# Designing a minibinder for RNA polymerase sigma-E factor

How can a small protein grip a surface that is both oily and charged? On this sigma-E factor from Streptomycetaceae, the site mixes leucines and aromatic rings with arginines and acidic residues. A binder must cover the nonpolar surface without stranding charged groups away from water.

Target sequence: MREAVREREFREFAEARQGQLRRSAYLLCGDWHQAQDLTQTTLMKLYASWGRVRRDGNVEAYARTILTRAFIDQYRKRSWREEPVDEVPEPASAEPVTPELRLVMQAALMELPPRYRAVLVLRFWEDWSVEQTAEALRVTPGTVKSQSARGLVRLRGLVEGLAGETSGR

Starting binder, 83 residues: MSEEERESREMIEEALEVMDRIYDILLDGDDGDEEEAERLYFKLIFLIIELPDEFLRYMRSLRGLSPEEQKRRVREYWRRMRR

Modelled complex:
Amino acid sequence: MREAVREREFREFAEARQGQLRRSAYLLCGDWHQAQDLTQTTLMKLYASWGRVRRDGNVEAYARTILTRAFIDQYRKRSWREEPVDEVPEPASAEPVTPELRLVMQAALMELPPRYRAVLVLRFWEDWSVEQTAEALRVTPGTVKSQSARGLVRLRGLVEGLAGETSGR
Amino acid sequence: MSEEERESREMIEEALEVMDRIYDILLDGDDGDEEEAERLYFKLIFLIIELPDEFLRYMRSLRGLSPEEQKRRVREYWRRMRR
């Protein structure tokens, strides 16, 4: 039964890689519930294409492509509908239990437009080339370069404003 | 070791590698290191979001130290992890 072999192969891949996918999704979403949902959506879409994707040979890259495209699609659908009431963060001035460093980096990343965030995650978290990133996001390499540059300037400014330290030293 | 603990250890090791390389560039960098330093800097930003709280508190303990001293402590931490 070729279907039984296919299911076993997919399950093994999912078990080995879903943690990494979820961490990438967390950088995109900023929320573990949304990151888990995005990961499950990604895995379902990957399974639906498993035969073709496995034959093409770059399963890891395809999974990341599905992940980031699904993220962008969720943003587009949310823009069509009224924003969910309970998703707006309410940063009280309370002292965080979590180290300040994480909260600042996370807040800085979440201030980026979703497209810029996706570009930065692929380029610098996943270490993808400009060309791989452009293909995954269905934009030109020039767009990836410009969105990268704008995203990095903004992210660096937000980080430096908090820490007072510069990476240039 | 649980899968969560293994993933956290792997992330900490990656962060230590990134930090060690950043300190190398700060102390003795040359031509052509500039682009690598930028990539490592932003990689570290993403790692900070994912790293365990205990390690982030360790990183904060390095603030105010010279780059040489920060590198020495990072290498000591990394060595202890690998024993």

Every structure and effect described here comes from computer prediction, with no binding measured. Each round mutates the best binder so far, called the reference.

## Round 1: E to F at position 50

In the binder's second helix, E50 lies against the target's R23, L27 and W125. With the mutation, predicted binding is stronger. F50 keeps those neighbours and adds the target's Y26 and W32, while binder E10 gains a salt bridge to R23. A ring probably suits this aromatic patch better than a carboxylate does. This design becomes the reference.

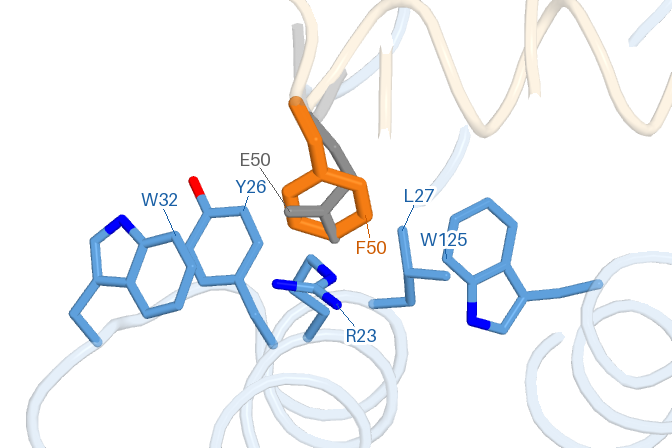
E to F at position 50 beside target R23, Y26, L27, W32 and W125, with the old side chain gray, the new one orange and target residues blue. These views use one predicted model apiece and draw its polar contacts as dashes; the text counts only contacts that most of the models share.

## Round 2: F to W at position 50

F50 touches the target's R23, Y26, L27, W32 and W125. Predicted binding is much weaker with tryptophan, so F50 stays. W50 meets the same residues, and although binder E10 loses its salt bridge, the contacts hardly explain so large a drop. The bigger ring may fit awkwardly.

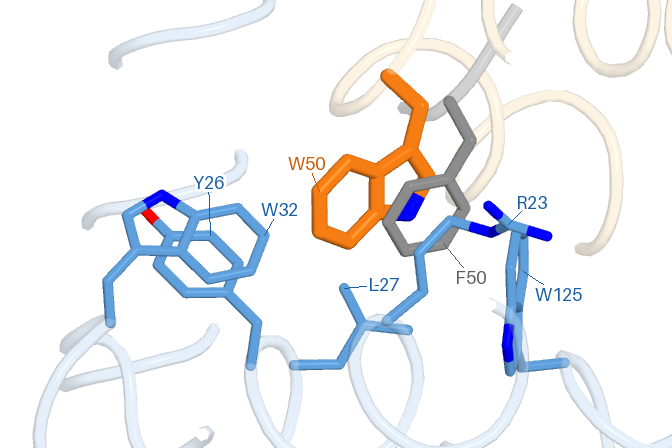
F to W at position 50, with target R23, Y26, L27, W32 and W125.

## Round 3: F to Y at position 46

F46, in the binder's second helix, sits among the target's L27, L109, L120, F124 and W125. The mutation makes predicted binding much weaker and is dropped. The binder can no longer be placed reliably. A likely cause is the added hydroxyl, which needs both room and a hydrogen-bond partner in this oily pocket.

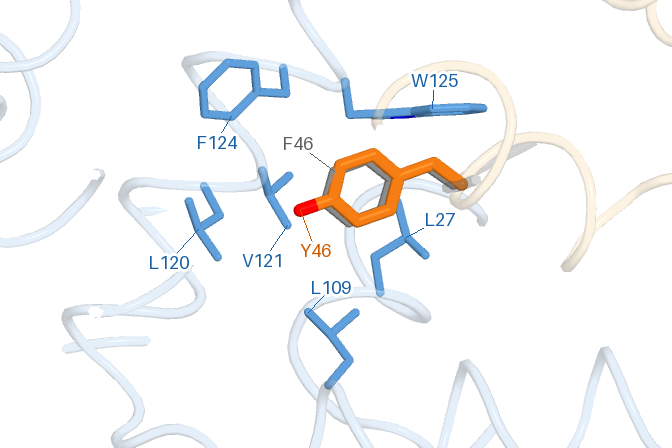
F to Y at position 46, with target L27, L109, L120, F124 and W125.

## Round 4: I to W at position 45

On the same helix, I45 contacts the target's M105 and V159. Predicted binding is essentially unchanged, and the reference stands. W45 keeps both neighbours and reaches the target's R156, which binder F42 stops touching. Extra bulk seems tolerated here but unrewarded.

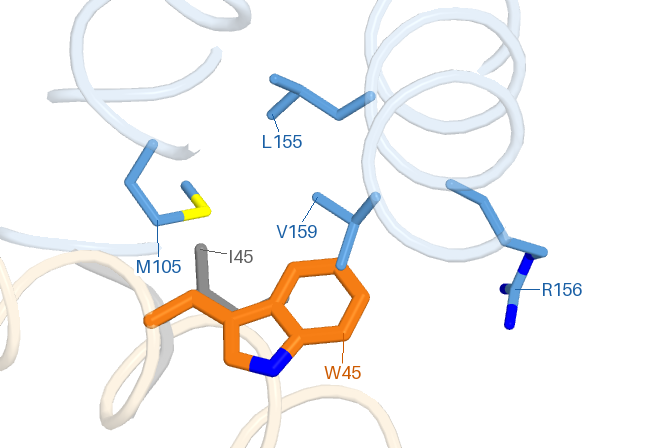
I to W at position 45, with target M105, R156 and V159.

## Round 5: F to A at position 42 and F to I at position 50

F42, also in the second helix, rests against the target's L152 and R156, while F50 occupies the aromatic patch. Together the mutations give weaker predicted binding, and neither is kept. The binder shifts, A42 touches only the target's F124, and I50 misses W32. Smaller side chains probably cover less nonpolar surface, but the two effects cannot be separated.

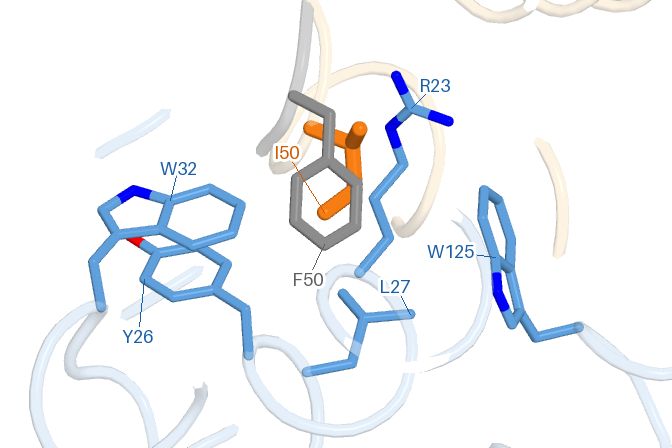
F to I at position 50, with target R23, Y26, L27, W32 and W125.

## Round 6: F to I at position 42 and R to N at position 60

F42 contacts the target's L152 and R156; R60, in the binder's third helix, has no lasting partner. Predicted binding is stronger for this pair, and both enter the reference.

I42 lies against the target's F124 and L152, and N60 touches V97 and hydrogen-bonds to its backbone. The binder also repositions, bringing its Y23 to the target's T166 and its Y41 to L162 and A163. Either mutation, or the new seating they produce together, could account for the gain.

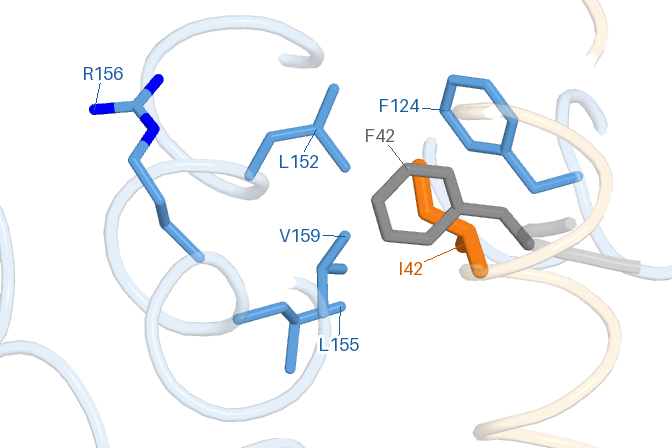
F to I at position 42, with target F124, L152, R156 and V159.

## Round 7: F to M at position 46 and P to W at position 52

F46 fills the oily pocket, while P52, in a binder loop, grazes the target's R102. The result is much weaker predicted binding, and both mutations are discarded. No dependable arrangement of the complex emerges. Flexible methionine may fill the pocket poorly, or losing proline may disturb the loop.

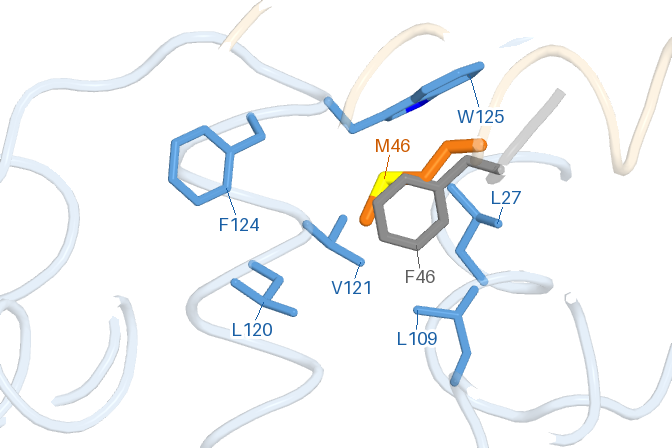
F to M at position 46, with target L27, L109, L120, F124 and W125.

## Round 8: M to E at position 59 and G to D at position 64

M59, in the binder's third helix, leans on the target's V97, and loop residue G64 brushes its E165. Predicted binding becomes weaker, so the reference is retained. Neither new residue holds a contact, and binder Y23 and Y41 lose the target's T166. Glutamate is a poor partner for valine, and aspartate may be repelled by E165; either could contribute.

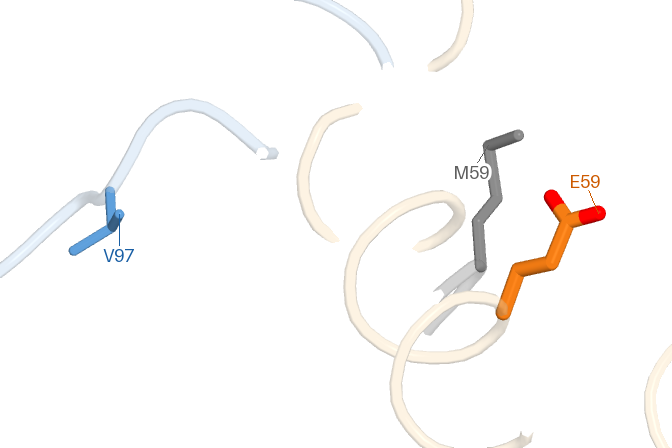
M to E at position 59, with target V97.

## Round 9: E to H at position 10

E10, in the binder's first helix, forms a salt bridge with the target's R23. The mutation leaves predicted binding about the same and is not adopted. H10 finds no regular partner, suggesting that the bridge adds little, as is common where water competes for charges.

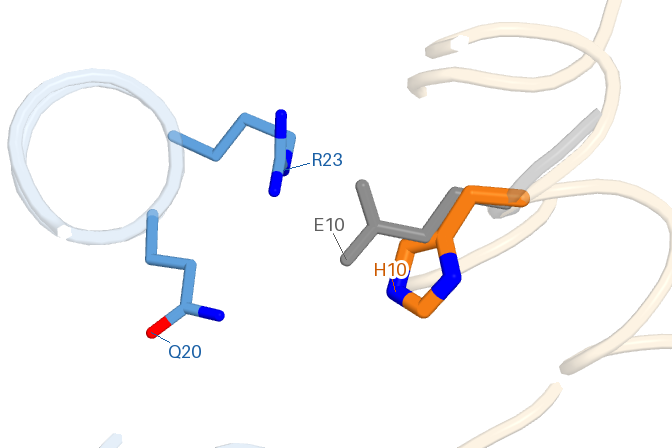
E to H at position 10, with target Q20 and R23.

## Round 10: Y to T at position 23 and Y to I at position 41

Binder Y23, in the first helix, touches the target's T166. Y41, in the second, contacts L162, A163 and T166, hydrogen-bonding to the last. Predicted binding is much weaker, and both tyrosines stay. Neither replacement keeps hold of the target, and the binder shifts. The shorter side chains probably cannot reach this loop, though which loss matters more is unresolved.

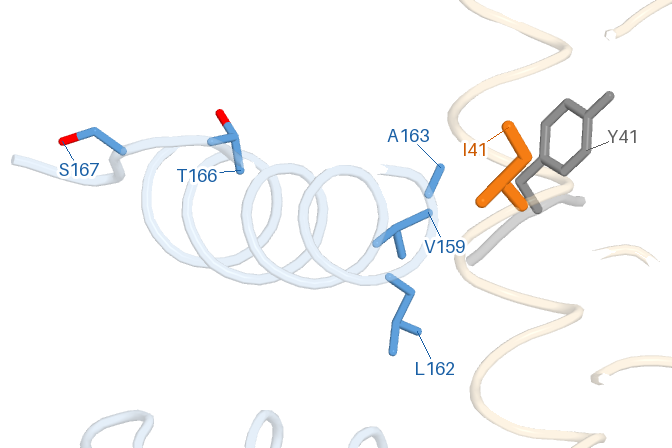
Y to I at position 41, with target L162, A163 and T166.

## Round 11: I to G at position 45

I45 now contacts the target's M105, L158, V159 and L162. Removing its side chain makes predicted binding stronger, and G45 joins the reference.

Glycine makes only glancing contact with M105, V159 and L162. Binder I22 and Y23 now meet the target's A163, with Y23 hydrogen-bonding to its backbone, while Y41 gives up L162 and A163. The target's loop may settle differently, but simple crowding is a doubtful explanation because tryptophan was tolerated earlier. Glycine usually destabilizes helices, so this result should not be generalized.

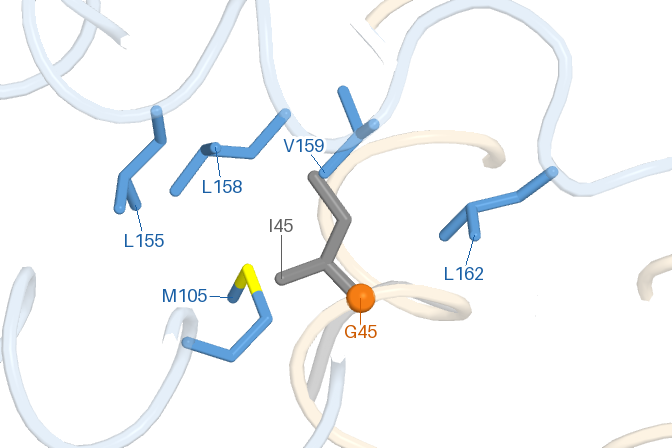
I to G at position 45, with target M105, L158, V159 and L162.

## Round 12: R to L at position 39 and F to I at position 46

R39, in the binder's second helix, touches the target's F124 and forms a salt bridge with D127, close to the like-charged R123. F46 sits in its pocket. Weaker predicted binding follows, and the pair is set aside. L39 retains only F124, while I46 reaches just L27 and W125. An underfilled pocket is a plausible cause, as is the lost salt bridge.

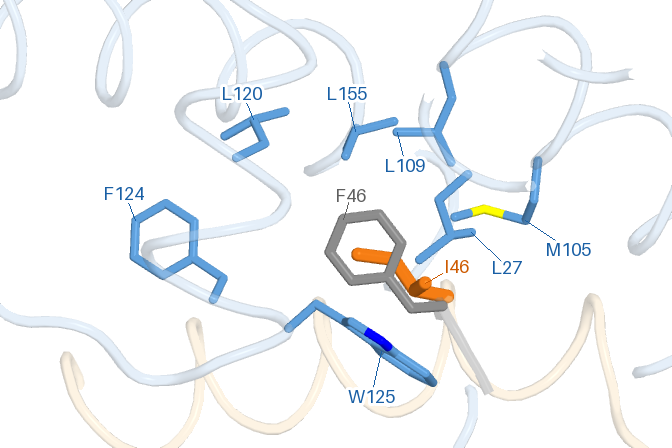
F to I at position 46, with target L27, L109, L120, F124 and W125.

## Round 13: Y to H at position 23

Binder Y23 rests on the target's A163 and hydrogen-bonds to its backbone. Predicted binding holds roughly steady, and Y23 remains. H23 preserves the hydrogen bond without the close packing, so a smaller polar ring seems sufficient.

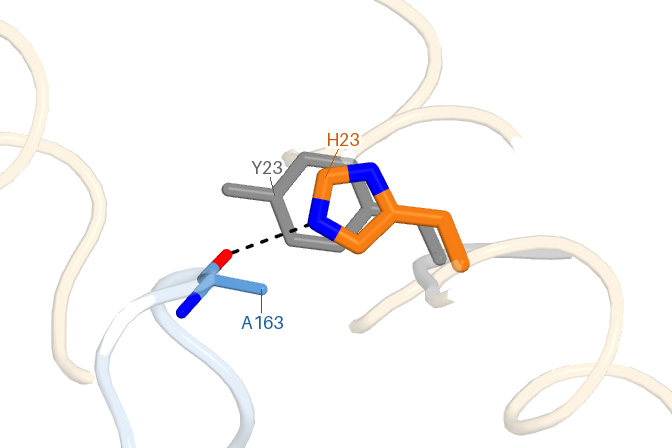
Y to H at position 23, with target A163.

## Round 14: F to H at position 46

F46 is surrounded by the target's L27, L109, L120, F124 and W125. With histidine, predicted binding is much weaker, so the reference is unchanged. The binder moves, and H46 keeps only L27 and W125. As with tyrosine, a ring carrying polar atoms appears ill suited to this pocket.

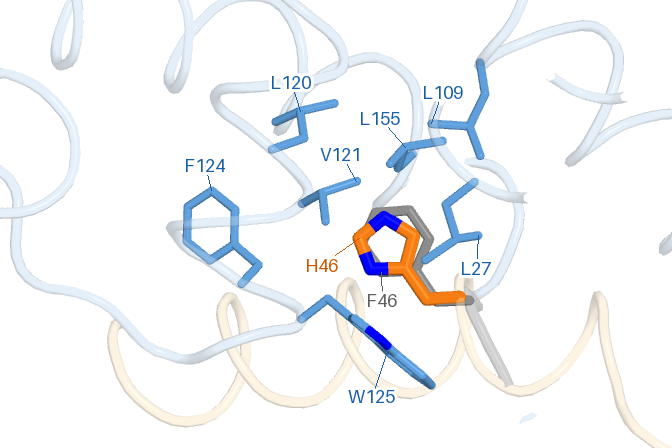
F to H at position 46, with target L27, L109, L120, F124 and W125.

## Round 15: F to E at position 50

F50 spans the target's R23, Y26, L27, W32 and W125. Restoring the starting glutamate gives weaker predicted binding, and F50 is kept. E50 touches only R23 and Y26 and forms no salt bridge with the arginine. Covering the nonpolar surface seems to matter more here than offering an opposite charge.

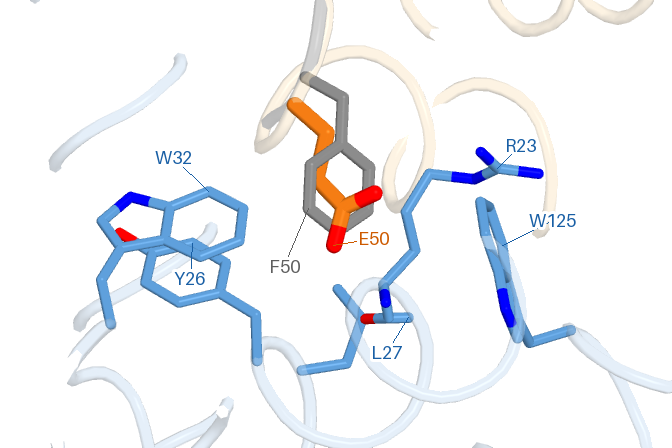
F to E at position 50, with target R23, Y26, L27, W32 and W125.

## Round 16: L to M at position 26

Binder L26, near the end of the first helix, skims the target's E165. There is no appreciable change in predicted binding, and L26 stays. M26 makes fuller contact with E165, but a nonpolar side chain probably gains little from an acidic neighbour.

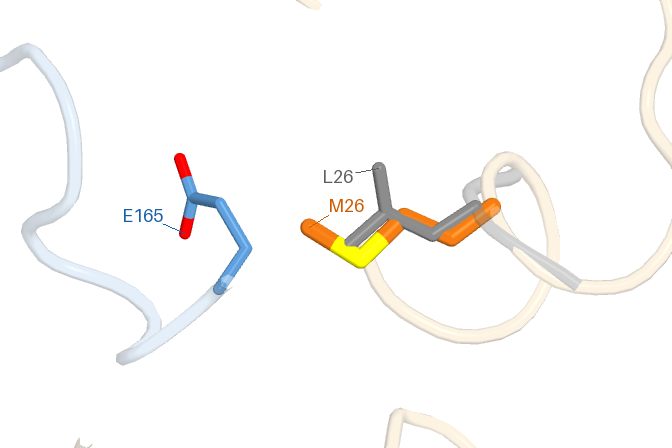
L to M at position 26, with target E165.

## Round 17: I to Y at position 48

I48, in the binder's second helix, contacts the target's R102 and L162, and its backbone hydrogen-bonds to R102. Predicted binding is about level, so the mutation is not carried forward. Y48 adds the target's L101, and the hydrogen bond passes to the backbone of binder I49. The position seems to accommodate a ring without benefiting from it.

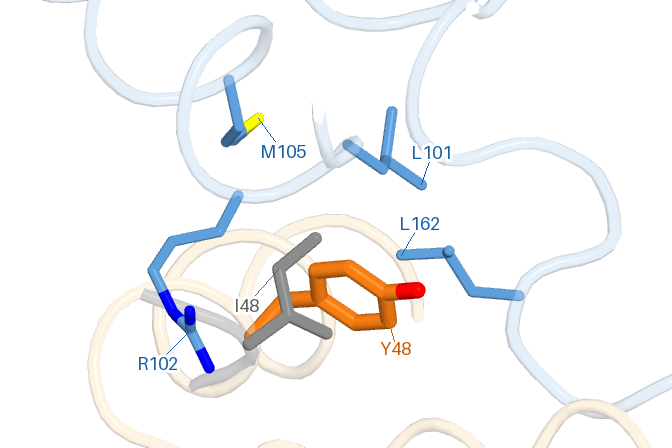
I to Y at position 48, with target L101, R102, M105 and L162.

## The final design

The best design is the reference from round 11, carrying F to I at position 42, I to G at 45, E to F at 50 and R to N at 60. Its predicted binding is much stronger than that of the starting binder, and its interface is modelled with confidence.

Final sequence: MSEEERESREMIEEALEVMDRIYDILLDGDDGDEEEAERLYIKLGFLIIFLPDEFLRYMNSLRGLSPEEQKRRVREYWRRMRR

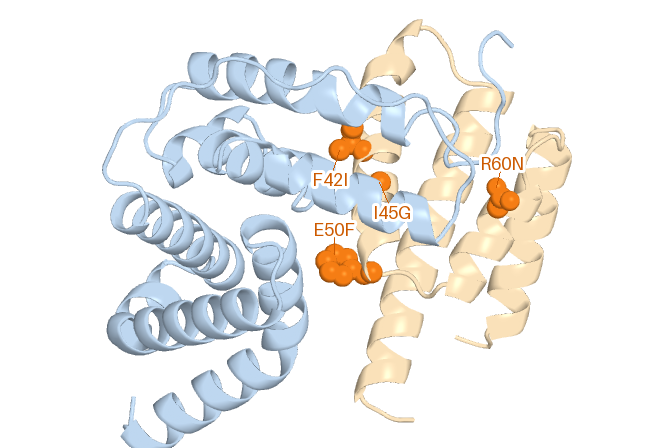
The final complex, with the target pale blue, the binder pale orange and the side chains that differ from the start as orange spheres.

## What this target wants from a binder

The predictions favor an interface built on the binder's second helix, with phenylalanine at 46 in the target's L27, L109, L120, F124 and W125 pocket, and another at 50 against Y26, W32 and W125. They also favor glycine at 45, in this setting, and isoleucine at 42 paired with asparagine at 60, which hydrogen-bonds to the target's V97 backbone.

Around that core, they support keeping side chains that reach the target's loops: Y41, a hydrogen-bonding ring at 23, and M59 with G64, although Y41, M59 and G64 were only changed in pairs. The mutations tried at binder positions 10, 26 and 48 make little difference.

The clearest things to avoid, according to the predictions, are polar rings at 46 and tryptophan or glutamate at 50. Nonaromatic residues at 46, isoleucine at 50 and acids at 59 and 64 are also suspect, though each was tried only alongside another mutation.